# Nanobody design against an HxlR family transcriptional regulator

The target was a DNA-binding HxlR family transcriptional regulator from Methanococcus voltae.

Target sequence: MILKSLSKSNMRKILEIIKEHEQIYFGELMDISEISKGALGRAIRELYELKIIGKKEVTGTYKFPRTYYYLTPIGKKAFEIFNLGDELDNEIMNFNVQVLENNGVIANKIENLEFSINNCEKKN

Starting nanobody, numbered sequentially along the chain: EVQLVESGGGLVQAGGSLRLSCVASGIDLEDNSTAWYRQPPGNERDWVATIRKDRTYYADSVKGRFTVSRDNAKNTLYLQMNSLEPEDTATYYCWDYDNEIWGQGTLVTVSS

Predicted complex (target, then binder):
């Protein structure tokens, strides 16, 4: 299930780095992410099996074959999930700020109703 | 043949600054992804910073104090190290991810 995999630790960080590099060697990704080799290897295998990333072997220019990873079209779409999550987090933060502001006003007036968190802000 | 040659290491007091250089031959650094690593005495090599095209990346331990850069005309990678601490004492190596080659290293010693 793609949402379960994308929610795992480090997955977003890995995909952001791959996106920024367009193509990246494992060693580059390991260094930049500061993720251990074992954990990164498992994450990369999972993302590859889900078709979120691709890999390509490069030969001819190097003494040994080199493999780089890149974001597939499916993987590029997966970033919409991260963007929506960020948007919801911002909406939650704005709601909490408005609740604190309203509670400050209420503390000055005193008898507020049972002003539950659910009633303090109506988002449009 | 591909070679990376580091220089600029030395003894510096804590709080001081040094600039390391890595001159490359046999490759164009502009086209490659390259990094600085360091090996503290008795320890393994640790990643310090990576540069590729216009993007730079730093280990958390050096972020804000170290700056990696490249001069394409001189085919040289630089590491500007500011606010040095005794923990920064290490042999510093440049590394080319594309060819998987190390330089010989340059020693940096930071005294208190």
């Amino acid at each position: 299930m793609i949402l379960k995999s994308l929610s795992k630790s480090n997955m977003r960080k890995i995909l952001e780095i791959i996106k920024e590099h367009e193509q990246i060697y494992f060693g580059e990704l390991m260094d930049i992410s500061e993720i251990s080799k074992g954990a990164l290897g498992r994450a990369i295998r999972e993302l590859y099996e889900l078709k979120i990333i691709g890999k390509k072997e490069v030969t001819g220019t190097y003494k040994f074959p080199r493999t780089y990873y890149y974001l597939t079209p499916i993987g590029k779409k997966a970033f919409e999930i991260f963007n929506l999550g960020d948007e919801l987090d911002n909406e939650i933060m704005n709601f909490n700020v408005q609740v604190l502001e309203n509670n400050g006003v209420i503390a000055n007036k005193i008898e507020n109703l049972e002003f539950s968190i659910n009633n303090c802000e109506k988002k449009n | 043949e591909v070679q990376l040659v580091e220089s600029g290491g030395g003894l510096v007091q804590a709080g001081g600054s040094l600039r390391l250089s890595c001159v490359a031959s046999g490759i164009d650094l502009e086209d490659n992804s390259t990094a600085w690593y360091r090996q503290p005495p008795g320890n393994e090599r640790d990643w310090v910073a990576t540069i590729r095209k216009d993007r730079t990346y730093y280990a958390d331990s050096v972020k804000g104090r170290f700056t990696v850069s490249r001069d394409n005309a001189k085919n040289t990678l630089y590491l500007q190290m500011n606010s040095l601490e005794p923990e920064d004492t290490a042999t510093y190596y440049c590394w080319d991810y594309d060819n998987e080659i190390w330089g010989q290293g340059t020693l940096v010693t930071v005294s208190s």

All structures and effects reported here were computed, not measured, and real binding may differ.

## CDR1 and CDR2 facing the target's helices

The first candidate carried S33N in CDR1, where the binder's Ser33 hydrogen-bonded to and lay against the target's Glu28. Its predicted affinity declined. Asn33 kept both interactions, and the binder's Tyr57 gained a hydrogen bond to the target's His21, so the contacts did not explain the decline. The larger amide may have fitted less comfortably.

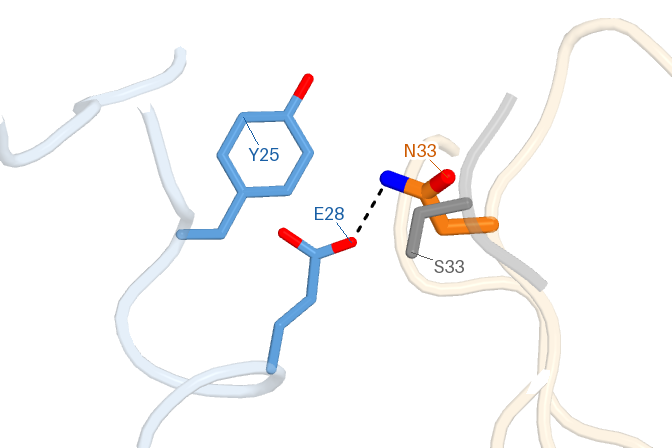
S33N near the target's Tyr25 and Glu28, with the old side chain in gray, the new one in orange and target residues in blue. These views use one predicted model apiece and draw its polar contacts as dashes; a bond that most other predictions lack is treated as absent in the text.

N32Q lengthened the binder's neighbouring Asn32, which had no stable contact with the target. Predicted binding strength seemed level with the starting design, and the swap was not kept. Gln32 was equally detached, and the binder's Ser33 and Arg55 each lost a contact at no evident cost.

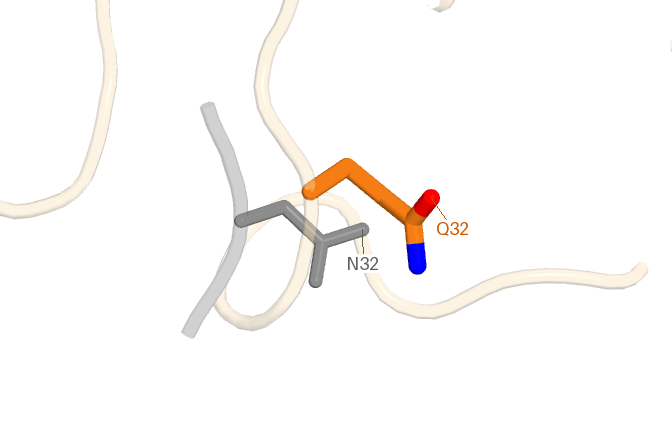
N32Q, with no target residue near enough to draw.

In CDR2, Y57V replaced a tyrosine that hydrogen-bonded to the target's Glu20 and rested against its His21 and Ile32. The swap yielded a looser binder in the prediction. Val57 reached only Ile32, and the binder's Asp60 and Tyr97 lost backbone hydrogen bonds. A short aliphatic side chain apparently could not span the site.

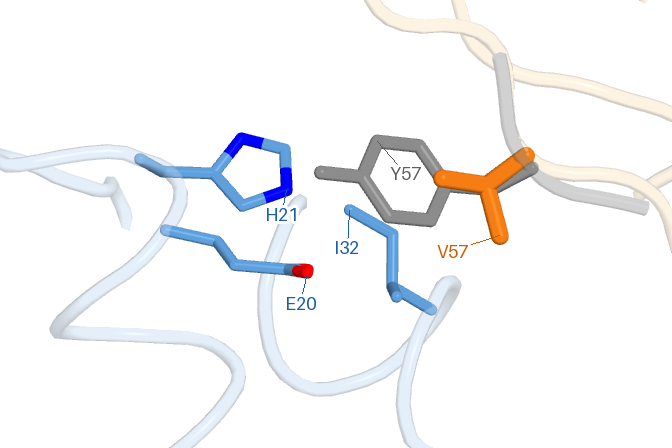
Y57V with the target's Glu20, His21 and Ile32.

Y58I altered the next CDR2 residue, a tyrosine that only grazed the target's Glu34. After this swap, the binder was predicted to hold the target more tightly, and the candidate became the best design so far. Ile58 was just as peripheral, leaving the gain unexplained by contacts. A β-branched residue may have steadied the binder's local backbone.

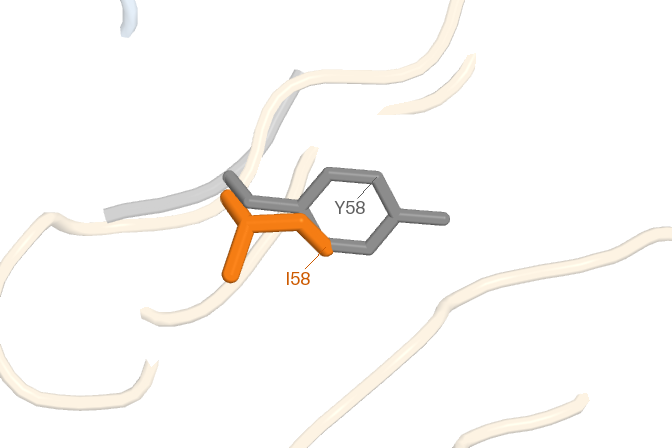
Y58I, with no target residue within drawing range.

With Ile58 in place, Y57N substituted a small amide for the ring that contacted the target's Glu20, His21 and Ile32. Modelled affinity declined. Asn57 retained only Ile32, and the binder's Arg52 lost its contacts with the target's His21, Gln23 and Glu28. Polarity without reach was seemingly insufficient.

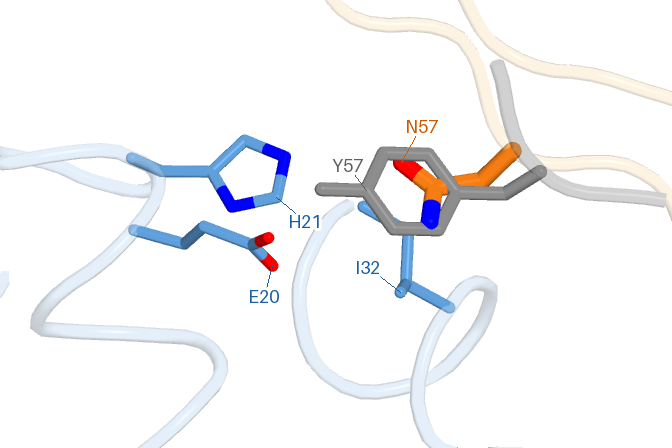
Y57N beside the target's Glu20, His21 and Ile32.

## CDR3 along the target's Asp31 and Arg66

N99D introduced a negative charge at the binder's Asn99, which lightly brushed the target's Tyr62 and Arg66. Predicted binding strength was far lower than for the best design so far. Asp99 remained marginal, while the binder's Tyr57 lost its hydrogen bond to the target's Glu20. Local contacts offered little explanation, but an extra acid between the binder's Asp98 and Glu100 may have strained the loop.

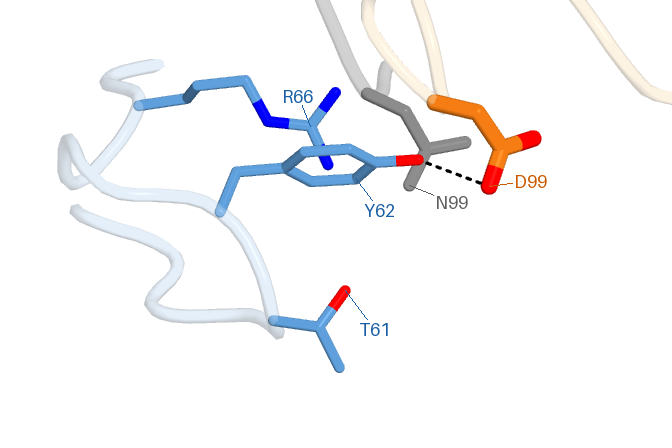
N99D near the target's Thr61, Tyr62 and Arg66.

Y97R changed a CDR3 tyrosine that lay across the target's Tyr25, Gly27, Glu28 and Asp31, hydrogen-bonding to Asp31 and, through its backbone, to the target's Arg66. The swap was expected to yield a much looser binder. No reliable placement on the target emerged. Although arginine could in principle pair with the nearby acids, its flexible chain probably could not replace a flat ring over Gly27.

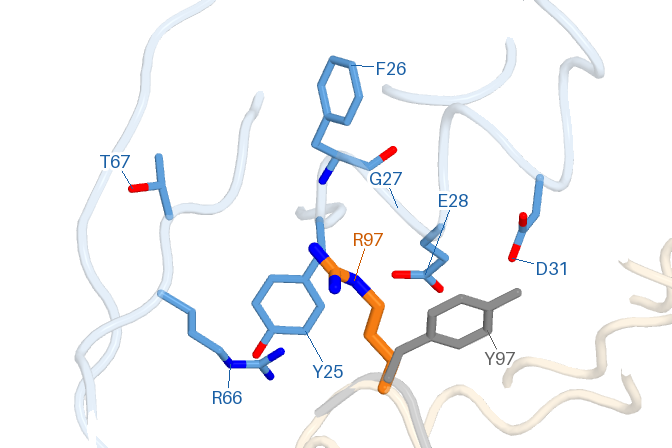
Y97R overlaid on the earlier design's pose, with target residues including Tyr25, Gly27, Glu28, Asp31 and Arg66.

Y97N put a small polar residue in place of the same ring, with its broad packing and its bond to the target's Asp31. The binder was predicted to hold on far more loosely than the best design so far. Its position was again uncertain, suggesting that hydrogen-bonding capacity could not compensate for the missing aromatic surface.

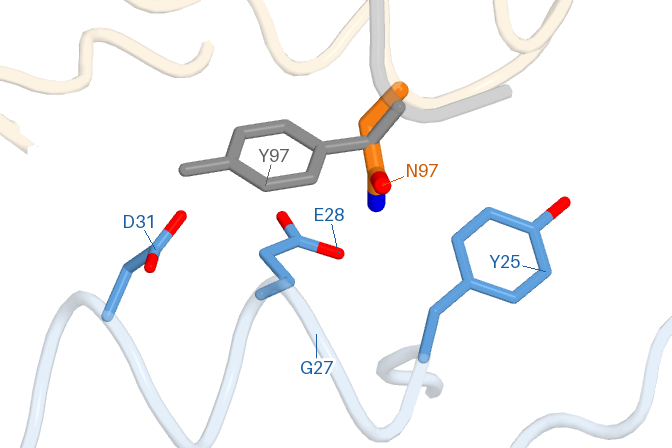
Y97N superimposed on the earlier pose, with the target's Tyr25, Gly27, Glu28 and Asp31.

## The loops around the target's Glu20, Glu28 and Arg66

R52H replaced a CDR2 arginine that leaned on the target's His21, hydrogen-bonded to the backbone of its Gln23 and formed a salt bridge with its Glu28. Computed affinity fell sharply. The complex could not be modelled with confidence. Histidine, shorter and mostly uncharged, was probably a poor partner for this acidic surface.

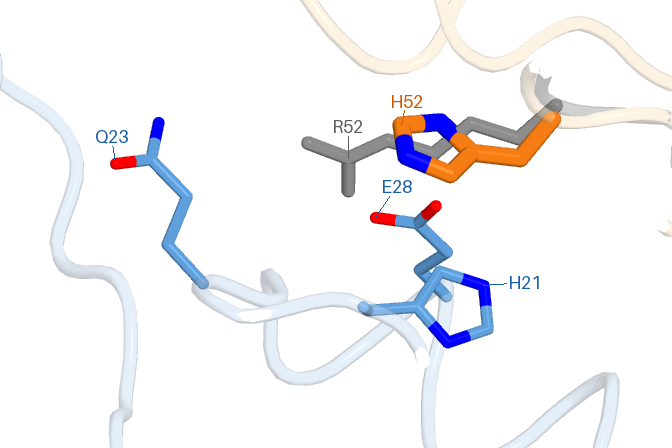
R52H laid onto the earlier pose, with the target's His21, Gln23 and Glu28.

S33A removed the hydroxyl through which the binder's Ser33 bonded to the target's Glu28. Predicted binding strength was much lower than for the best design so far. Ala33 scarcely reached Glu28, the binder shifted, and its Arg52 came away from the target's His21. The hydrogen bond may therefore have helped fix the binder's orientation.

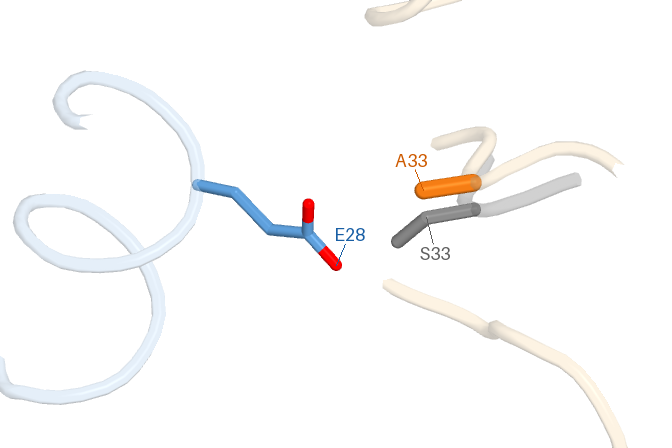
S33A next to the target's Glu28.

D28I replaced the binder's Asp28, a CDR1 residue without lasting target contact. The swap yielded a tighter predicted binder and joined Y58I in the best design so far. Ile28 also stayed clear of the target. The binder's Glu100 gained a hydrogen bond to the backbone of the target's Lys63, but its Arg52 lost the bonds to the target's Gln23 and Glu28. These changes did not clearly explain the gain, which may have reflected reduced repulsion from an acidic face.

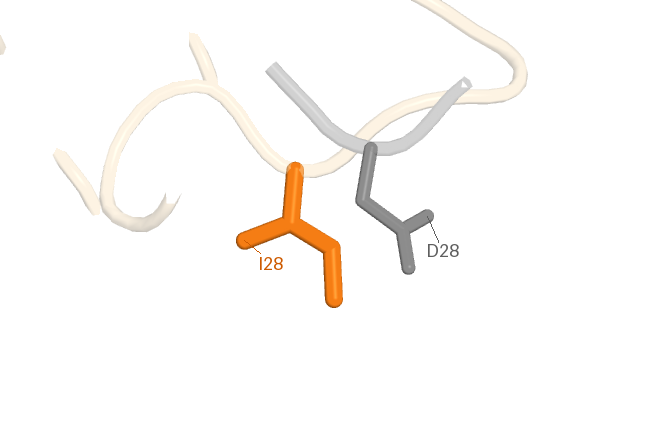
D28I, with no target residue close enough to show.

E100R reversed the charge of a CDR3 glutamate that packed against the target's Tyr62 and Arg66, bonded to its Lys63 backbone and formed a salt bridge with Arg66. The binder was expected to hold the target far more loosely than the best design so far. No dependable arrangement was found, plausibly because an attractive pair had become two facing arginines.

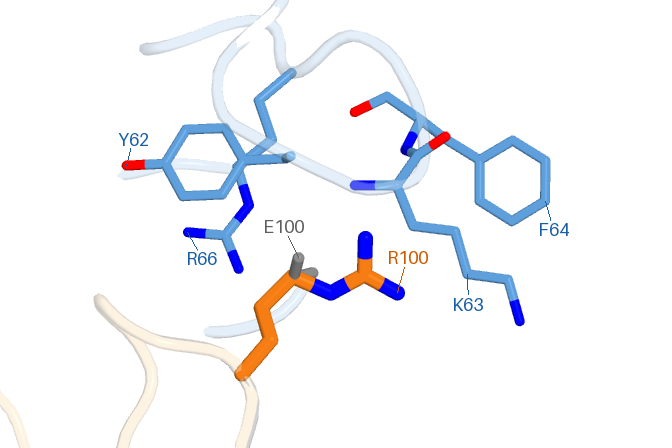
E100R overlaid on the earlier pose, with the target's Tyr62, Lys63, Phe64 and Arg66.

Y57F deleted only the hydroxyl of the binder's Tyr57, which bonded to the target's Glu20 while the ring met its His21 and Ile32. Predicted affinity declined. Phe57 preserved the packing but lost that hydrogen bond, and the binder's Glu100 released the target's Lys63. The hydroxyl thus appeared to contribute in its own right.

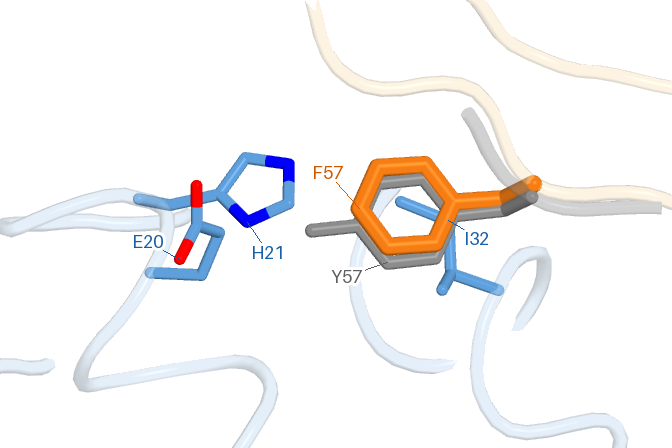
Y57F with the target's Glu20, His21 and Ile32.

R55F placed an aromatic ring in CDR2 where the binder's Arg55 lay against the target's Glu20. Modelled binding strength seemed lower than for the best design so far. Phe55 still touched Glu20, but the binder's Glu100 lost its contacts with the target's Lys63 and Arg66. New hydrogen bonds to the target's His21 did not compensate, and a positive charge probably suited Glu20 better.

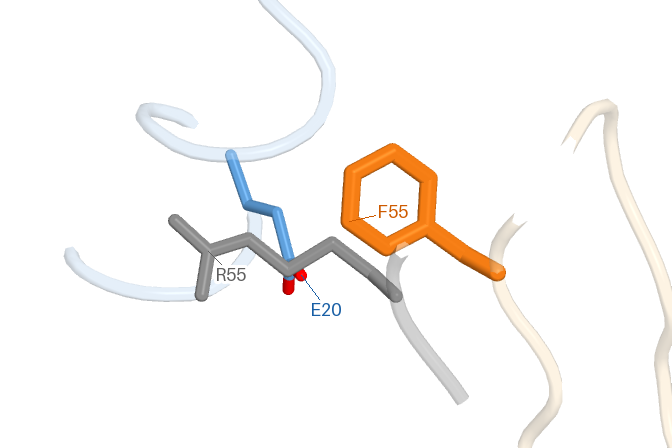
R55F beside the target's Glu20.

R52K retained the charge of the binder's Arg52, which by then touched only the target's His21, packing against it and bonding to its backbone. The swap yielded a tighter binder in the model and was carried into the best design so far. Lys52 packed against both His21 and the target's Glu28, restoring the salt bridge, while the binder's Arg55 and Tyr57 gained contacts with His21. The slimmer cation may have reached the acid while leaving its neighbours more room.

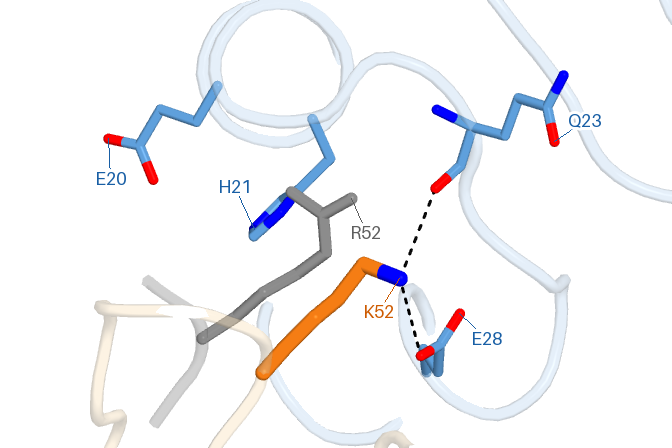
R52K among the target's Glu20, His21, Gln23 and Glu28.

N99S shortened the binder's Asn99, then in glancing contact with the target's Arg66. The binder was predicted to hold on about as tightly as the best design so far, and the swap was not retained. Ser99 skimmed the target's Tyr62 instead. This edge position seemed to tolerate either small, neutral residue.

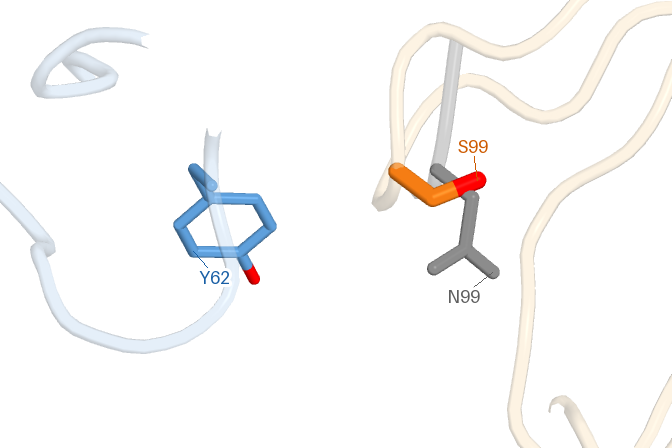
N99S near the target's Tyr62.

## CDR1 and CDR2 over the target's Glu28 and Ile32

S33K introduced a long cation where the binder's Ser33 hydrogen-bonded to the target's Glu28. Predicted affinity dropped steeply. Lys33 lay against the target's Tyr25 and Glu28 without forming a salt bridge, and the binder's Thr50 lost contact with the target's Ile32. Taken with the asparagine and alanine results, this suggested a site requiring both small size and a hydrogen-bond donor.

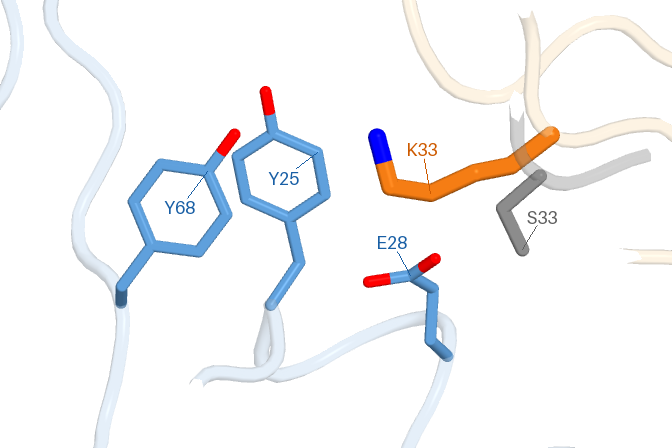
S33K with the target's Tyr25, Glu28 and Tyr68.

T50I enlarged the binder's Thr50, a CDR2 residue resting on the target's Ile32. Computed binding strength was far below that of the best design so far. Ile50 kept the contact, but the binder's framework Trp47 lost its packing on the target's Ile32 and Glu34, bonding instead to the target's Asp31 backbone. The binder's Asp60 also lost its hydrogen bond to Glu34. The added bulk probably displaced these neighbours.

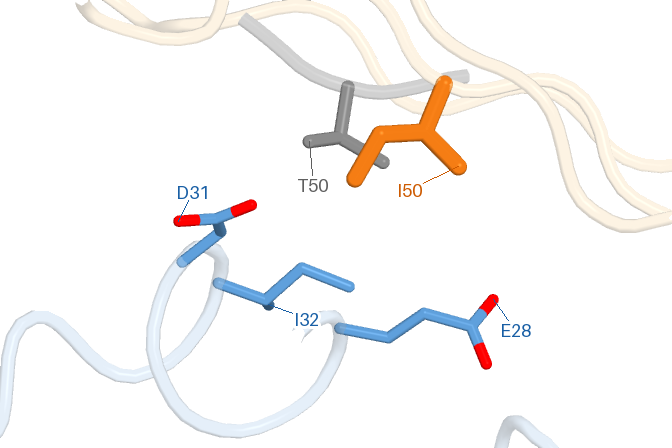
T50I beside the target's Glu28, Asp31 and Ile32.

Y57S kept a hydroxyl but removed the ring of the binder's Tyr57, which now hydrogen-bonded to the target's Glu20 and His21 and packed against its His21 and Ile32. The swap yielded a much looser predicted binder. Ser57 touched only Ile32, and the binder's Lys52 lost its packing on the target's His21 and Glu28. The hydroxyl was apparently useful only with a ring to carry it far enough.

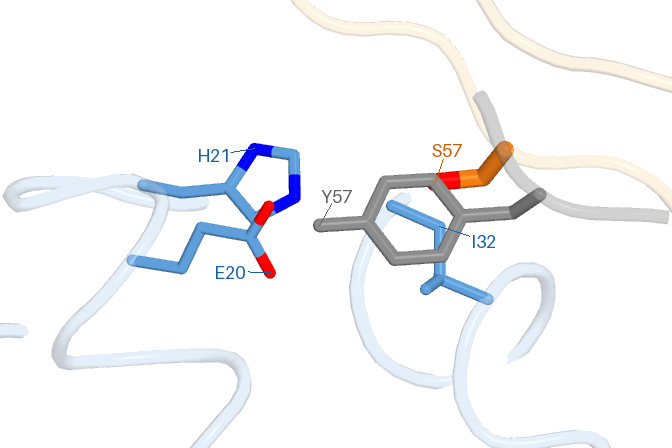
Y57S with the target's Glu20, His21 and Ile32.

## What the target asked of a binder

The best design overall combined Y58I, D28I and R52K. It was predicted to bind far better than the starting nanobody, with moderate confidence in the modelled interface.

Final sequence: EVQLVESGGGLVQAGGSLRLSCVASGIILEDNSTAWYRQPPGNERDWVATIKKDRTYIADSVKGRFTVSRDNAKNTLYLQMNSLEPEDTATYYCWDYDNEIWGQGTLVTVSS

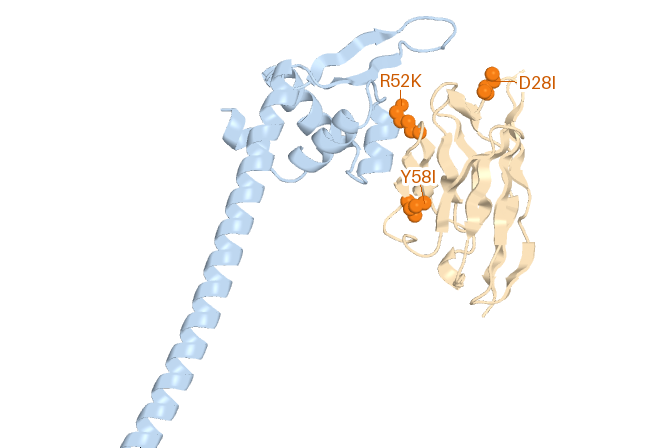
The whole final complex, with the target in pale blue, the binder in pale orange and side chains that differ from the start as orange spheres.

The predictions favored two binder tyrosines: Tyr57, using ring and hydroxyl across the target's Glu20, His21 and Ile32, and Tyr97, covering its Gly27, Glu28 and Asp31. They also favored locally matched charges, with the binder's Lys52 at the target's Glu28, Arg55 at its Glu20, and Glu100 at its Arg66. Small hydroxyl-bearing residues suited binder positions 33 and 50, and isoleucine was preferred at the peripheral positions 28 and 58, for uncertain reasons. The binder's Tyr37, Trp47, Asp60 and Asp98 also contacted the target but were never varied.

The predictions argued against replacing either tyrosine, adding bulk at binder positions 33 or 50, removing the hydroxyl at 33, giving up the positive charge at 52 or 55, placing an acid at 99, or reversing the charge at 100.